The starting design is a nanobody (VHH) modelled against a plasmid stabilization protein from Campylobacterales. It lies across a helix, several strands and the target's C-terminal tail.

Target sequence: MKIVYEEHFVKSLKNILSYIALDKKSAAKTFKSKLITHIGQIPNNPKMYKKSFYSNDETYRDMAFQGYTVTYKIEQTEIKILEIFKWQDK

Starting design: QLQLVESGGGLVQAGGSLRLSCTASGSYYRMGWFRQGPGKEREFVAVILAYAGLLYYVDSVKGRFTISRDNAKNTLYLQMNSLKSEDTAVYYCAAATSPSKGFDYWGKGTRVTVSS

The two are predicted to dock like this:
């Protein structure tokens, strides 16, 4: 299976990296590196993360990563990385 | 700056329906609904992401509540069906203006009371 990054994910990640880089550029670089490593493991076990709230379709999954949620879709020949966003903490 | 105004709350019998509305004065990245029941902490209900249009629901409302939006009116809706007494709460509209931020903007809330 190959990984396909959707346009909305790329736009949101760029925003998040810019936000982190305001504090410390090395933290943004580390965040991206660790995130890509975690995403890269998905094809080995596509159902390893919890089912998404996204409809009743269990092929949508949510990966939690450092206070962010990454939503992806499992398709026959590819994993589509759809979005990344910060979830509300209390 | 960003202002959120809720409407549509009221008193309804169990099994009934209500539709909540929230109008935003400007752009948002995601907008959603939270609620706070008597003696409880505020809890997440539903959210929609502006970019991808992804919808998230808390498990207790799946199949009963539907979040939707009208982009022309910059308005978020929550259709609440099959209401139960545990749905009694003040419902808050909330918005985040970027994917890197939590919900920073809140409405004043609208009260929903479900009688048995």
């Amino acid at each position: 299976m190959k990984i396909v990054y959707e346009e909305h994910f790329v736009k949101s990640l760029k925003n998040i990296l810019s936000y982190i880089a305001l504090d410390k550029k090395s933290a943004a670089k580390t965040f991206k590196s660790k995130l890509i490593t975690h995403i890269g493991q998905i094809p080995n076990n596509p159902k390893m993360y919890k089912k998404s709230f996204y409809s009743n379709d269990e092929t949508y999954r949510d990966m939690a990563f450092q206070g962010y949620t990454v939503t992806y879709k499992i398709e026959q020949t590819e994993i589509k990385i759809l979005e990344i966003f910060k979830w509300q903490d209390k | 700056q960003l202002q959120l105004v809720e409407s549509g709350g009221g008193l309804v019998q169990a099994g009934g329906s209500l539709r909540l509305s929230c109008t935003a004065s400007g752009s948002y990245y995601r907008m959603g609904w939270f609620r706070q029941g008597p003696g409880k902490e505020r809890e997440f209900v539903a959210v929609i992401l502006a970019y991808a249009g992804l919808l998230y629901y808390v498990d207790s409302v799946k199949g009963r509540f539907t979040i939707s939006r009208d982009n022309a009116k910059n308005t978020l809706y929550l259709q609440m069906n099959s209401l139960k007494s545990e749905d009694t709460a003040v419902y808050y509209c909330a918005a985040a203006t970027s994917p890197s931020k939590g919900f920073d903007y809140w409405g004043k809330g609208t009260r929903v009371t479900v009688s048995s």

Numbering runs sequentially along each chain, not by an antibody scheme. Binder Pro99 and Ser100 meet the helix around target Asn15 and Ile16. Binder Tyr29 and Leu49 cover target Glu83 and Phe85 on a strand, while binder Phe44 and Tyr56 rest against target Phe53. All structures and binding outcomes here are computed, not measured.

## Mutant 1

Problem: Might the Leu54→Tyr mutant be expected to bind more poorly?

Solution: Yes, poorer binding is expected. The leucine packs against target Tyr54 and Thr71. The mutant has no reliable pose, perhaps because its ring crowds them.

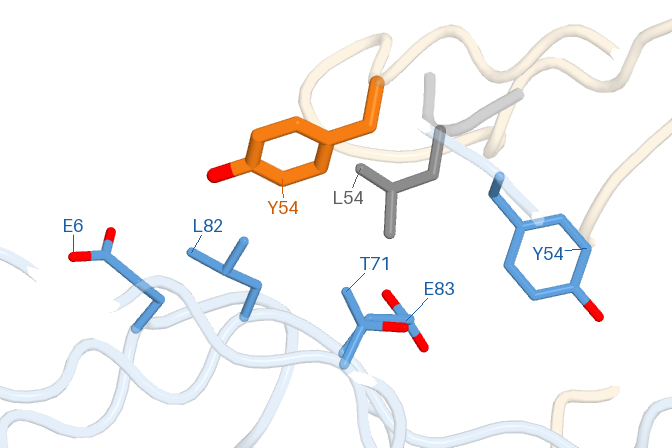
Leu54→Tyr, with the old side chain gray, the new one orange, and target residues including Tyr54 and Thr71 blue. These views use one predicted model apiece and draw its polar contacts as dashes; some don't hold up in repeat predictions, and the text doesn't count them.

## Mutant 2

Problem: Does Ser100→Thr weaken predicted binding?

Solution: Yes, it does. Serine hydrogen-bonds to target Asn15 and nestles against Ile16 and Tyr19. With threonine the binder's placement is uncertain, suggesting little room for an added methyl group.

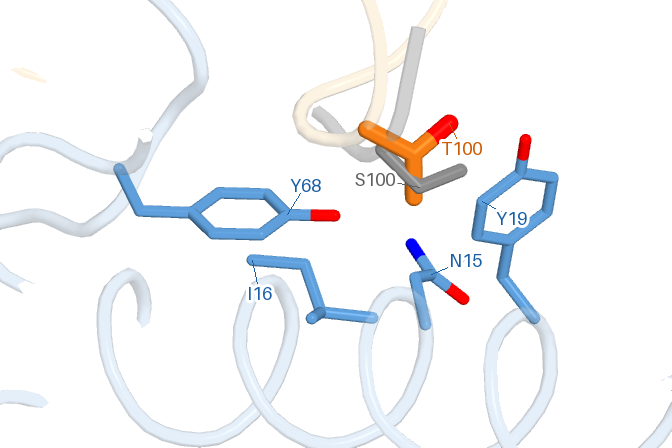
Ser100→Thr beside target Asn15, Ile16 and Tyr19.

## Mutant 3

Problem: Is Arg30→Glu a predicted binding upgrade over the running best?

Solution: No, it's a downgrade. Arginine hydrogen-bonds to the backbone of target Lys86. Glutamate's side chain cannot donate such a bond, which may explain why no dependable pose emerges.

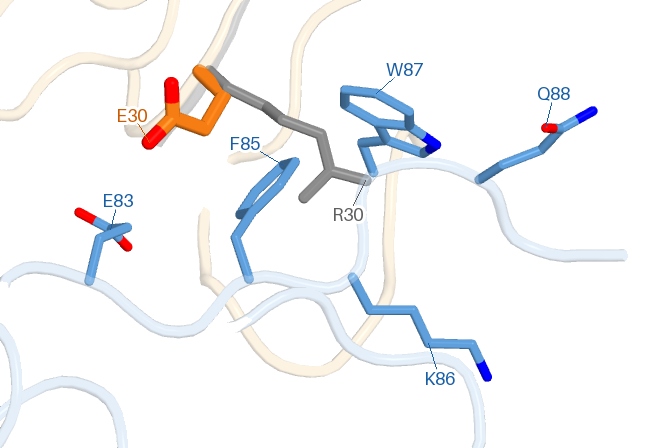
Arg30→Glu near target Phe85 and Lys86.

## Mutant 4

Problem: What is the expected effect of Ser100→Ala?

Solution: It is expected to enhance binding, and is carried forward. Alanine gives up the hydrogen bond to target Asn15 but still touches Ile16 and Tyr19. A small nonpolar group apparently suits these hydrophobic neighbours better than a hydroxyl.

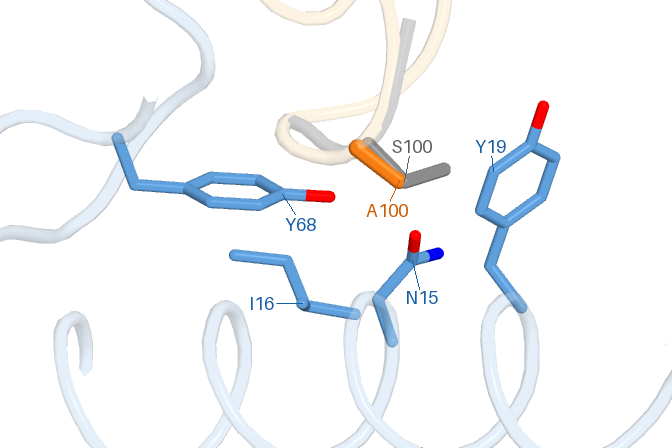
Ser100→Ala with target Asn15, Ile16 and Tyr19.

## Mutant 5

Problem: Is Pro99→His expected to keep, gain or lose binding?

Solution: It is likely to lose a great deal. Proline sits among target Ser12, Asn15, Ile16 and Phe85, with a backbone hydrogen bond to Lys86. Histidine yields no convincing pose and may be too bulky for this niche.

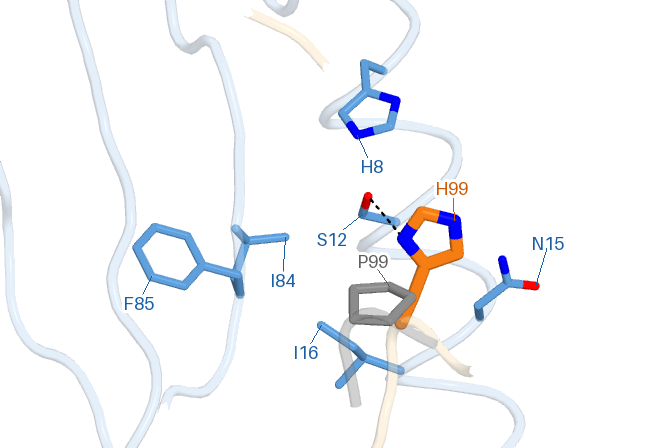
Pro99→His among target Ser12, Asn15, Ile16 and Phe85.

## Mutant 6

Problem: Does Ala100→Leu weaken or strengthen the modelled grip?

Solution: It weakens it sharply. Alanine fits against target Ile16 and Tyr19, whereas the leucine mutant cannot be placed reliably. As with threonine, size seems to be the obstacle.

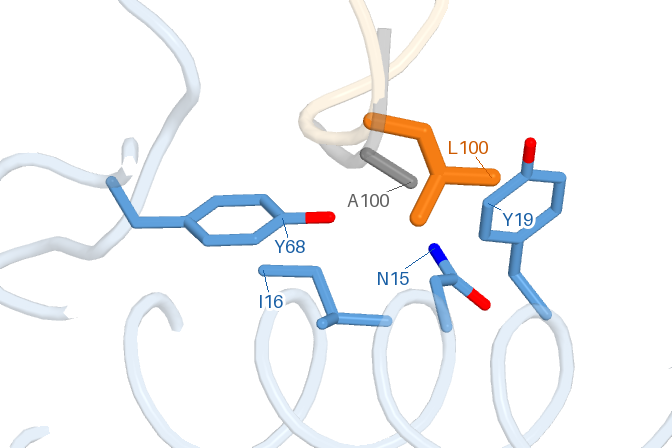
Ala100→Leu beside target Ile16 and Tyr19.

## Mutant 7

Problem: Might Pro99→Thr be expected to bind more poorly?

Solution: Yes, much poorer binding is expected. Proline's fit between the target's helix and Phe85 gives way to an uncertain pose. Threonine is similar in size, so the ring's shape and rigidity probably matter too.

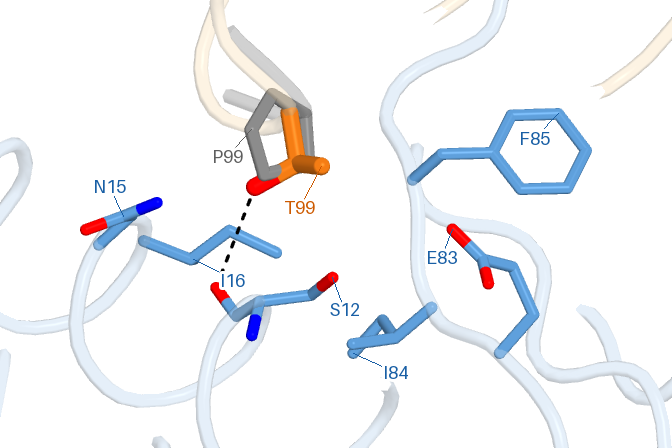
Pro99→Thr near target Ser12, Ile16 and Phe85.

## Mutant 8

Problem: Does Ala52→Arg weaken binding?

Solution: No, predicted binding looks unaffected, and alanine stays. Alanine only grazes target His8. Arginine forms a salt bridge with target Glu6 and touches Leu82, while binder Tyr51 gains a hydrogen bond to that glutamate. The cost of desolvating and ordering a long charged side chain may cancel these gains.

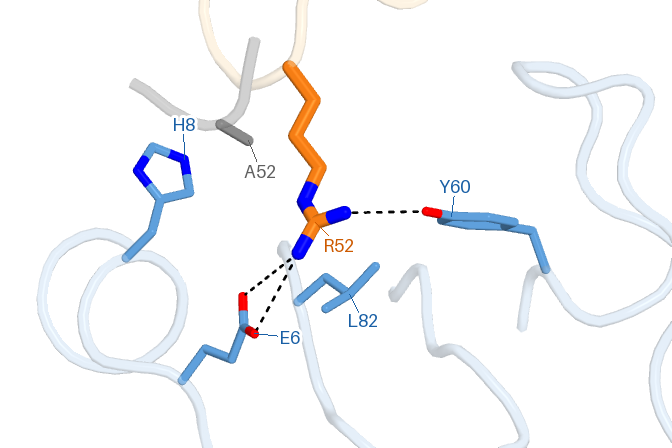
Ala52→Arg with target Glu6, His8 and Leu82.

## Mutant 9

Problem: Is Tyr56→Leu a binding upgrade over the running best?

Solution: No, it's a predicted downgrade. Both residues touch target Tyr54, but binder Tyr29 loses its packing against target Phe85, and binder Phe34 and Glu41 lose target Lys90. The larger ring may help seat the whole binder.

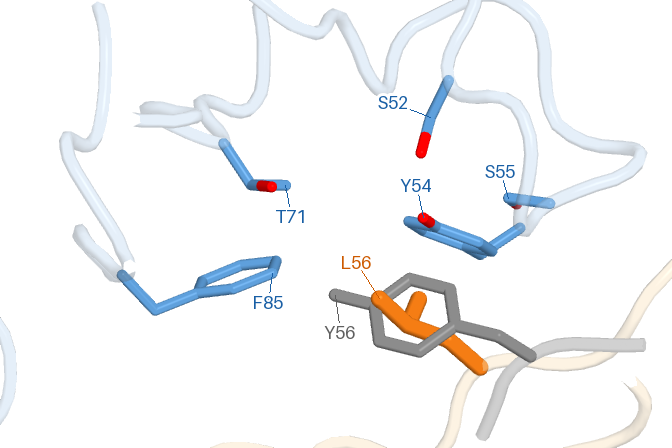
Tyr56→Leu near target Tyr54, Thr71 and Phe85.

## Mutant 10

Problem: What is the expected effect of Tyr29→His?

Solution: It is expected to enhance binding greatly, and joins the running best. Both rings hydrogen-bond to target Glu83 and lie against Phe85, while binder Phe44 loses contact with target Phe53. These contacts do not explain the gain, though the smaller ring may fit more comfortably.

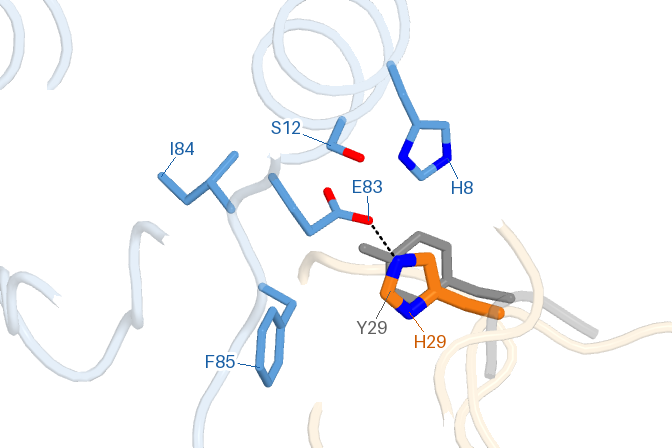
Tyr29→His beside target Glu83 and Phe85.

## Mutant 11

Problem: Should Leu49→Asp keep, gain or lose binding?

Solution: A heavy loss is predicted. Leucine covers target Glu83 and Phe85. Aspartate leaves the phenylalanine and puts a negative charge beside the glutamate, which probably repels it. Despite some new packing elsewhere, contacts with target Asp89 and Lys90 also disappear.

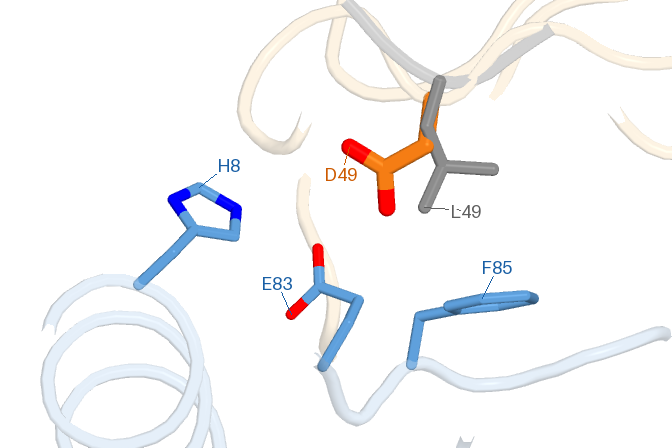
Leu49→Asp facing target Glu83 and Phe85.

## Mutant 12

Problem: Does Phe103→Tyr weaken or strengthen the grip?

Solution: Neither; the modelled grip is essentially unchanged, so phenylalanine stays. Both residues rest on target Gln88 and hydrogen-bond to it through their backbone, leaving the extra hydroxyl no evident role.

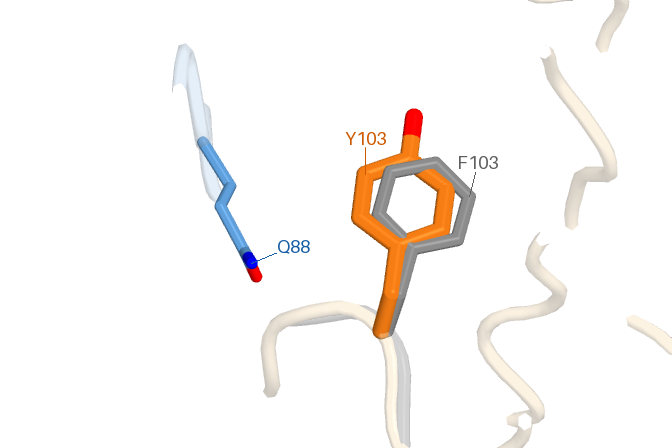
Phe103→Tyr beside target Gln88.

## Mutant 13

Problem: Might Ser98→Gln be expected to bind more poorly?

Solution: No; predicted binding is similar, and serine remains. Serine just brushes target Asn15, whereas glutamine hydrogen-bonds to it. Binder Ala100 also gains contact with that asparagine but loses its backbone bond to target Tyr68, possibly an even trade.

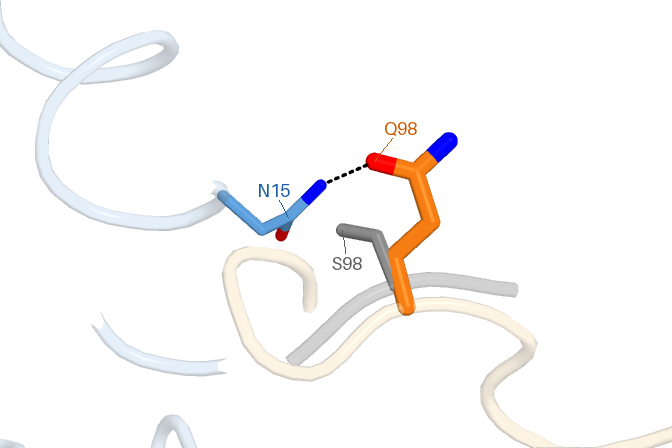
Ser98→Gln next to target Asn15.

## Mutant 14

Problem: Does Pro99→Leu weaken predicted binding?

Solution: Yes, severely. Proline tucks against target Ile16 and Phe85, but leucine gives no trustworthy pose. Hydrophobicity alone seems unable to replace the compact ring.

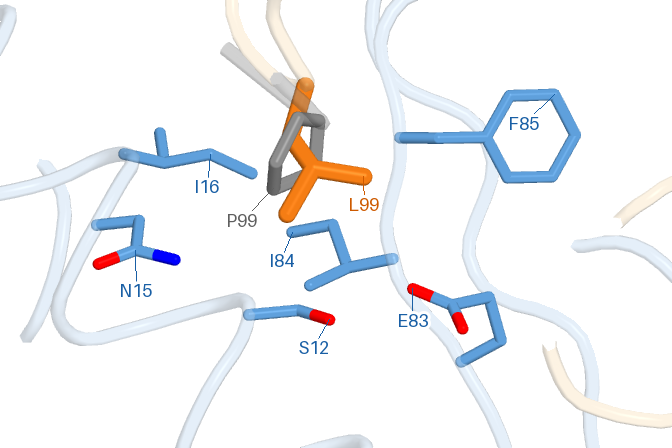
Pro99→Leu among target Ser12, Ile16 and Phe85.

## Mutant 15

Problem: Is Leu49→Ile a predicted binding upgrade over the running best?

Solution: No, it's a sideways move, and leucine stays. Both isomers cover target Glu83 and Phe85, and extra packing by binder Ala52 and Leu54 brings no clear benefit. Uncharged bulk seems to matter more here than branching.

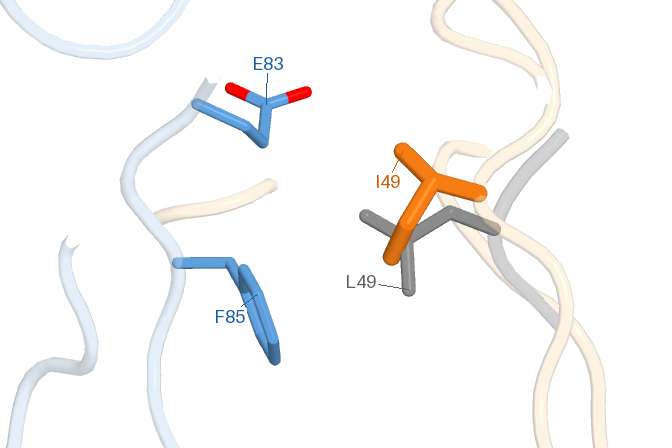
Leu49→Ile against target Glu83 and Phe85.

## Mutant 16

Problem: What is the expected effect of Lys101→Ile?

Solution: It is expected to enhance binding, and is carried forward. Both side chains lean on target Tyr19. Isoleucine may offer that ring a firmer nonpolar surface, with no charge to keep hydrated.

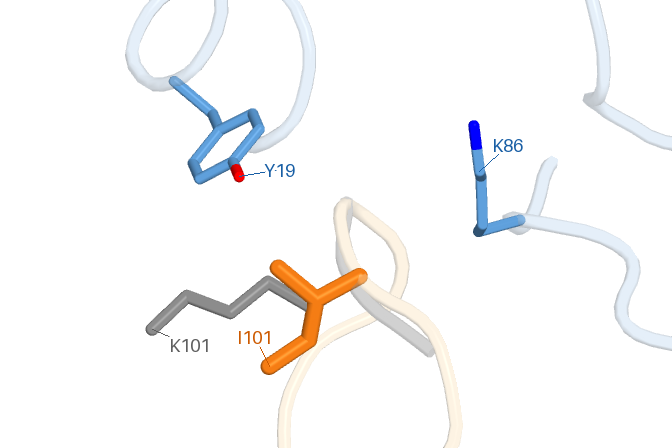
Lys101→Ile with target Tyr19 and Lys86.

## Mutant 17

Problem: On this running best, should Ala52→Arg keep, gain or lose binding?

Solution: It is predicted to lose binding. Alanine's backbone now hydrogen-bonds to target Tyr54. Arginine trades that bond for a salt bridge with target Glu6, and binder Leu55 also lets go of the tyrosine. These losses may outweigh new packing elsewhere, making a once neutral mutation costly.

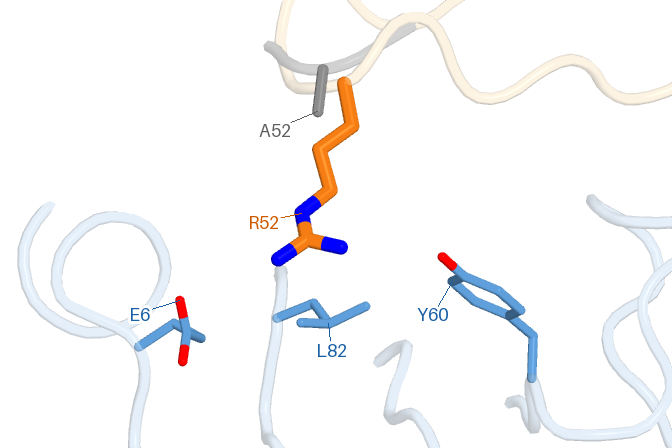
Ala52→Arg near target Glu6, Tyr60 and Leu82.

## Mutant 18

Problem: Does Ile101→Pro weaken or strengthen the modelled grip?

Solution: It weakens it greatly. Isoleucine lies against target Tyr19, whereas proline leaves the pose in doubt. Proline restricts the backbone and removes its amide hydrogen, which could distort this loop.

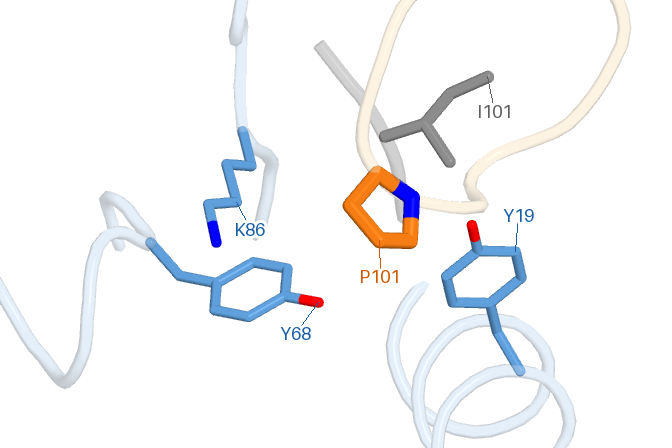
Ile101→Pro near target Tyr19, Tyr68 and Lys86.

## Mutant 19

Problem: Might Ile101→Asp be expected to bind more poorly?

Solution: Yes, far poorer binding is expected. Aspartate abandons target Tyr19 and scarcely reaches Lys86. Binder Ser98 and Ala100 lose hydrogen bonds to target Asn15 and Tyr68, suggesting that packing at position 101 steadies the loop.

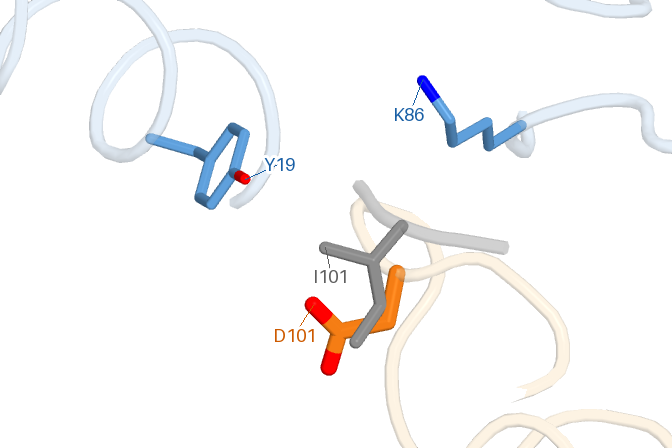
Ile101→Asp with target Tyr19 and Lys86.

## The resulting design

The best design overall carries Tyr29→His, Ser100→Ala and Lys101→Ile. Its interface is confidently modelled, and it is predicted to bind far better than the start.

Final design: QLQLVESGGGLVQAGGSLRLSCTASGSYHRMGWFRQGPGKEREFVAVILAYAGLLYYVDSVKGRFTISRDNAKNTLYLQMNSLKSEDTAVYYCAAATSPAIGFDYWGKGTRVTVSS

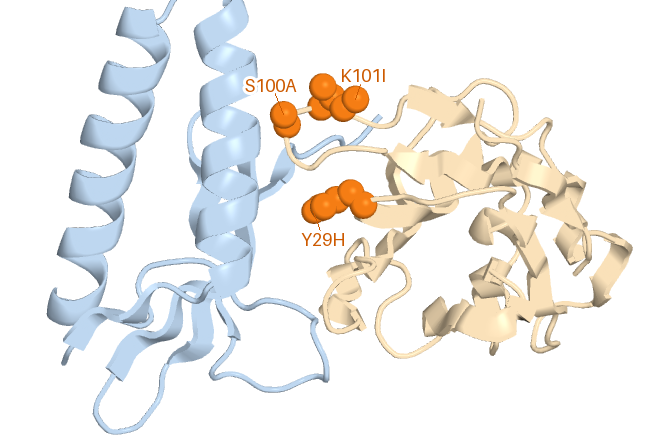
The whole complex, with the target pale blue, the binder pale orange, and the side chains that differ from the start as orange spheres.

At the target's helix, the predictions favor a closely fitted, largely nonpolar binder loop: proline at 99, a small alanine at 100, and isoleucine at 101 against target Tyr19. Over target Glu83 and Phe85, they favor histidine at binder position 29 and leucine or isoleucine at 49. They also support keeping binder Arg30, which bonds to the target's backbone, along with the aliphatic Leu54 and aromatic Tyr56, though each faces only one alternative.

In the binder, the predictions disfavor replacing Pro99, enlarging residue 100, putting proline at 101, or placing acidic side chains at 30, 49 or 101. Positions 98 and 103 tolerate the mutations tried, while arginine at 52 is neutral at best, so a new salt bridge or hydrogen bond does not by itself improve predicted binding.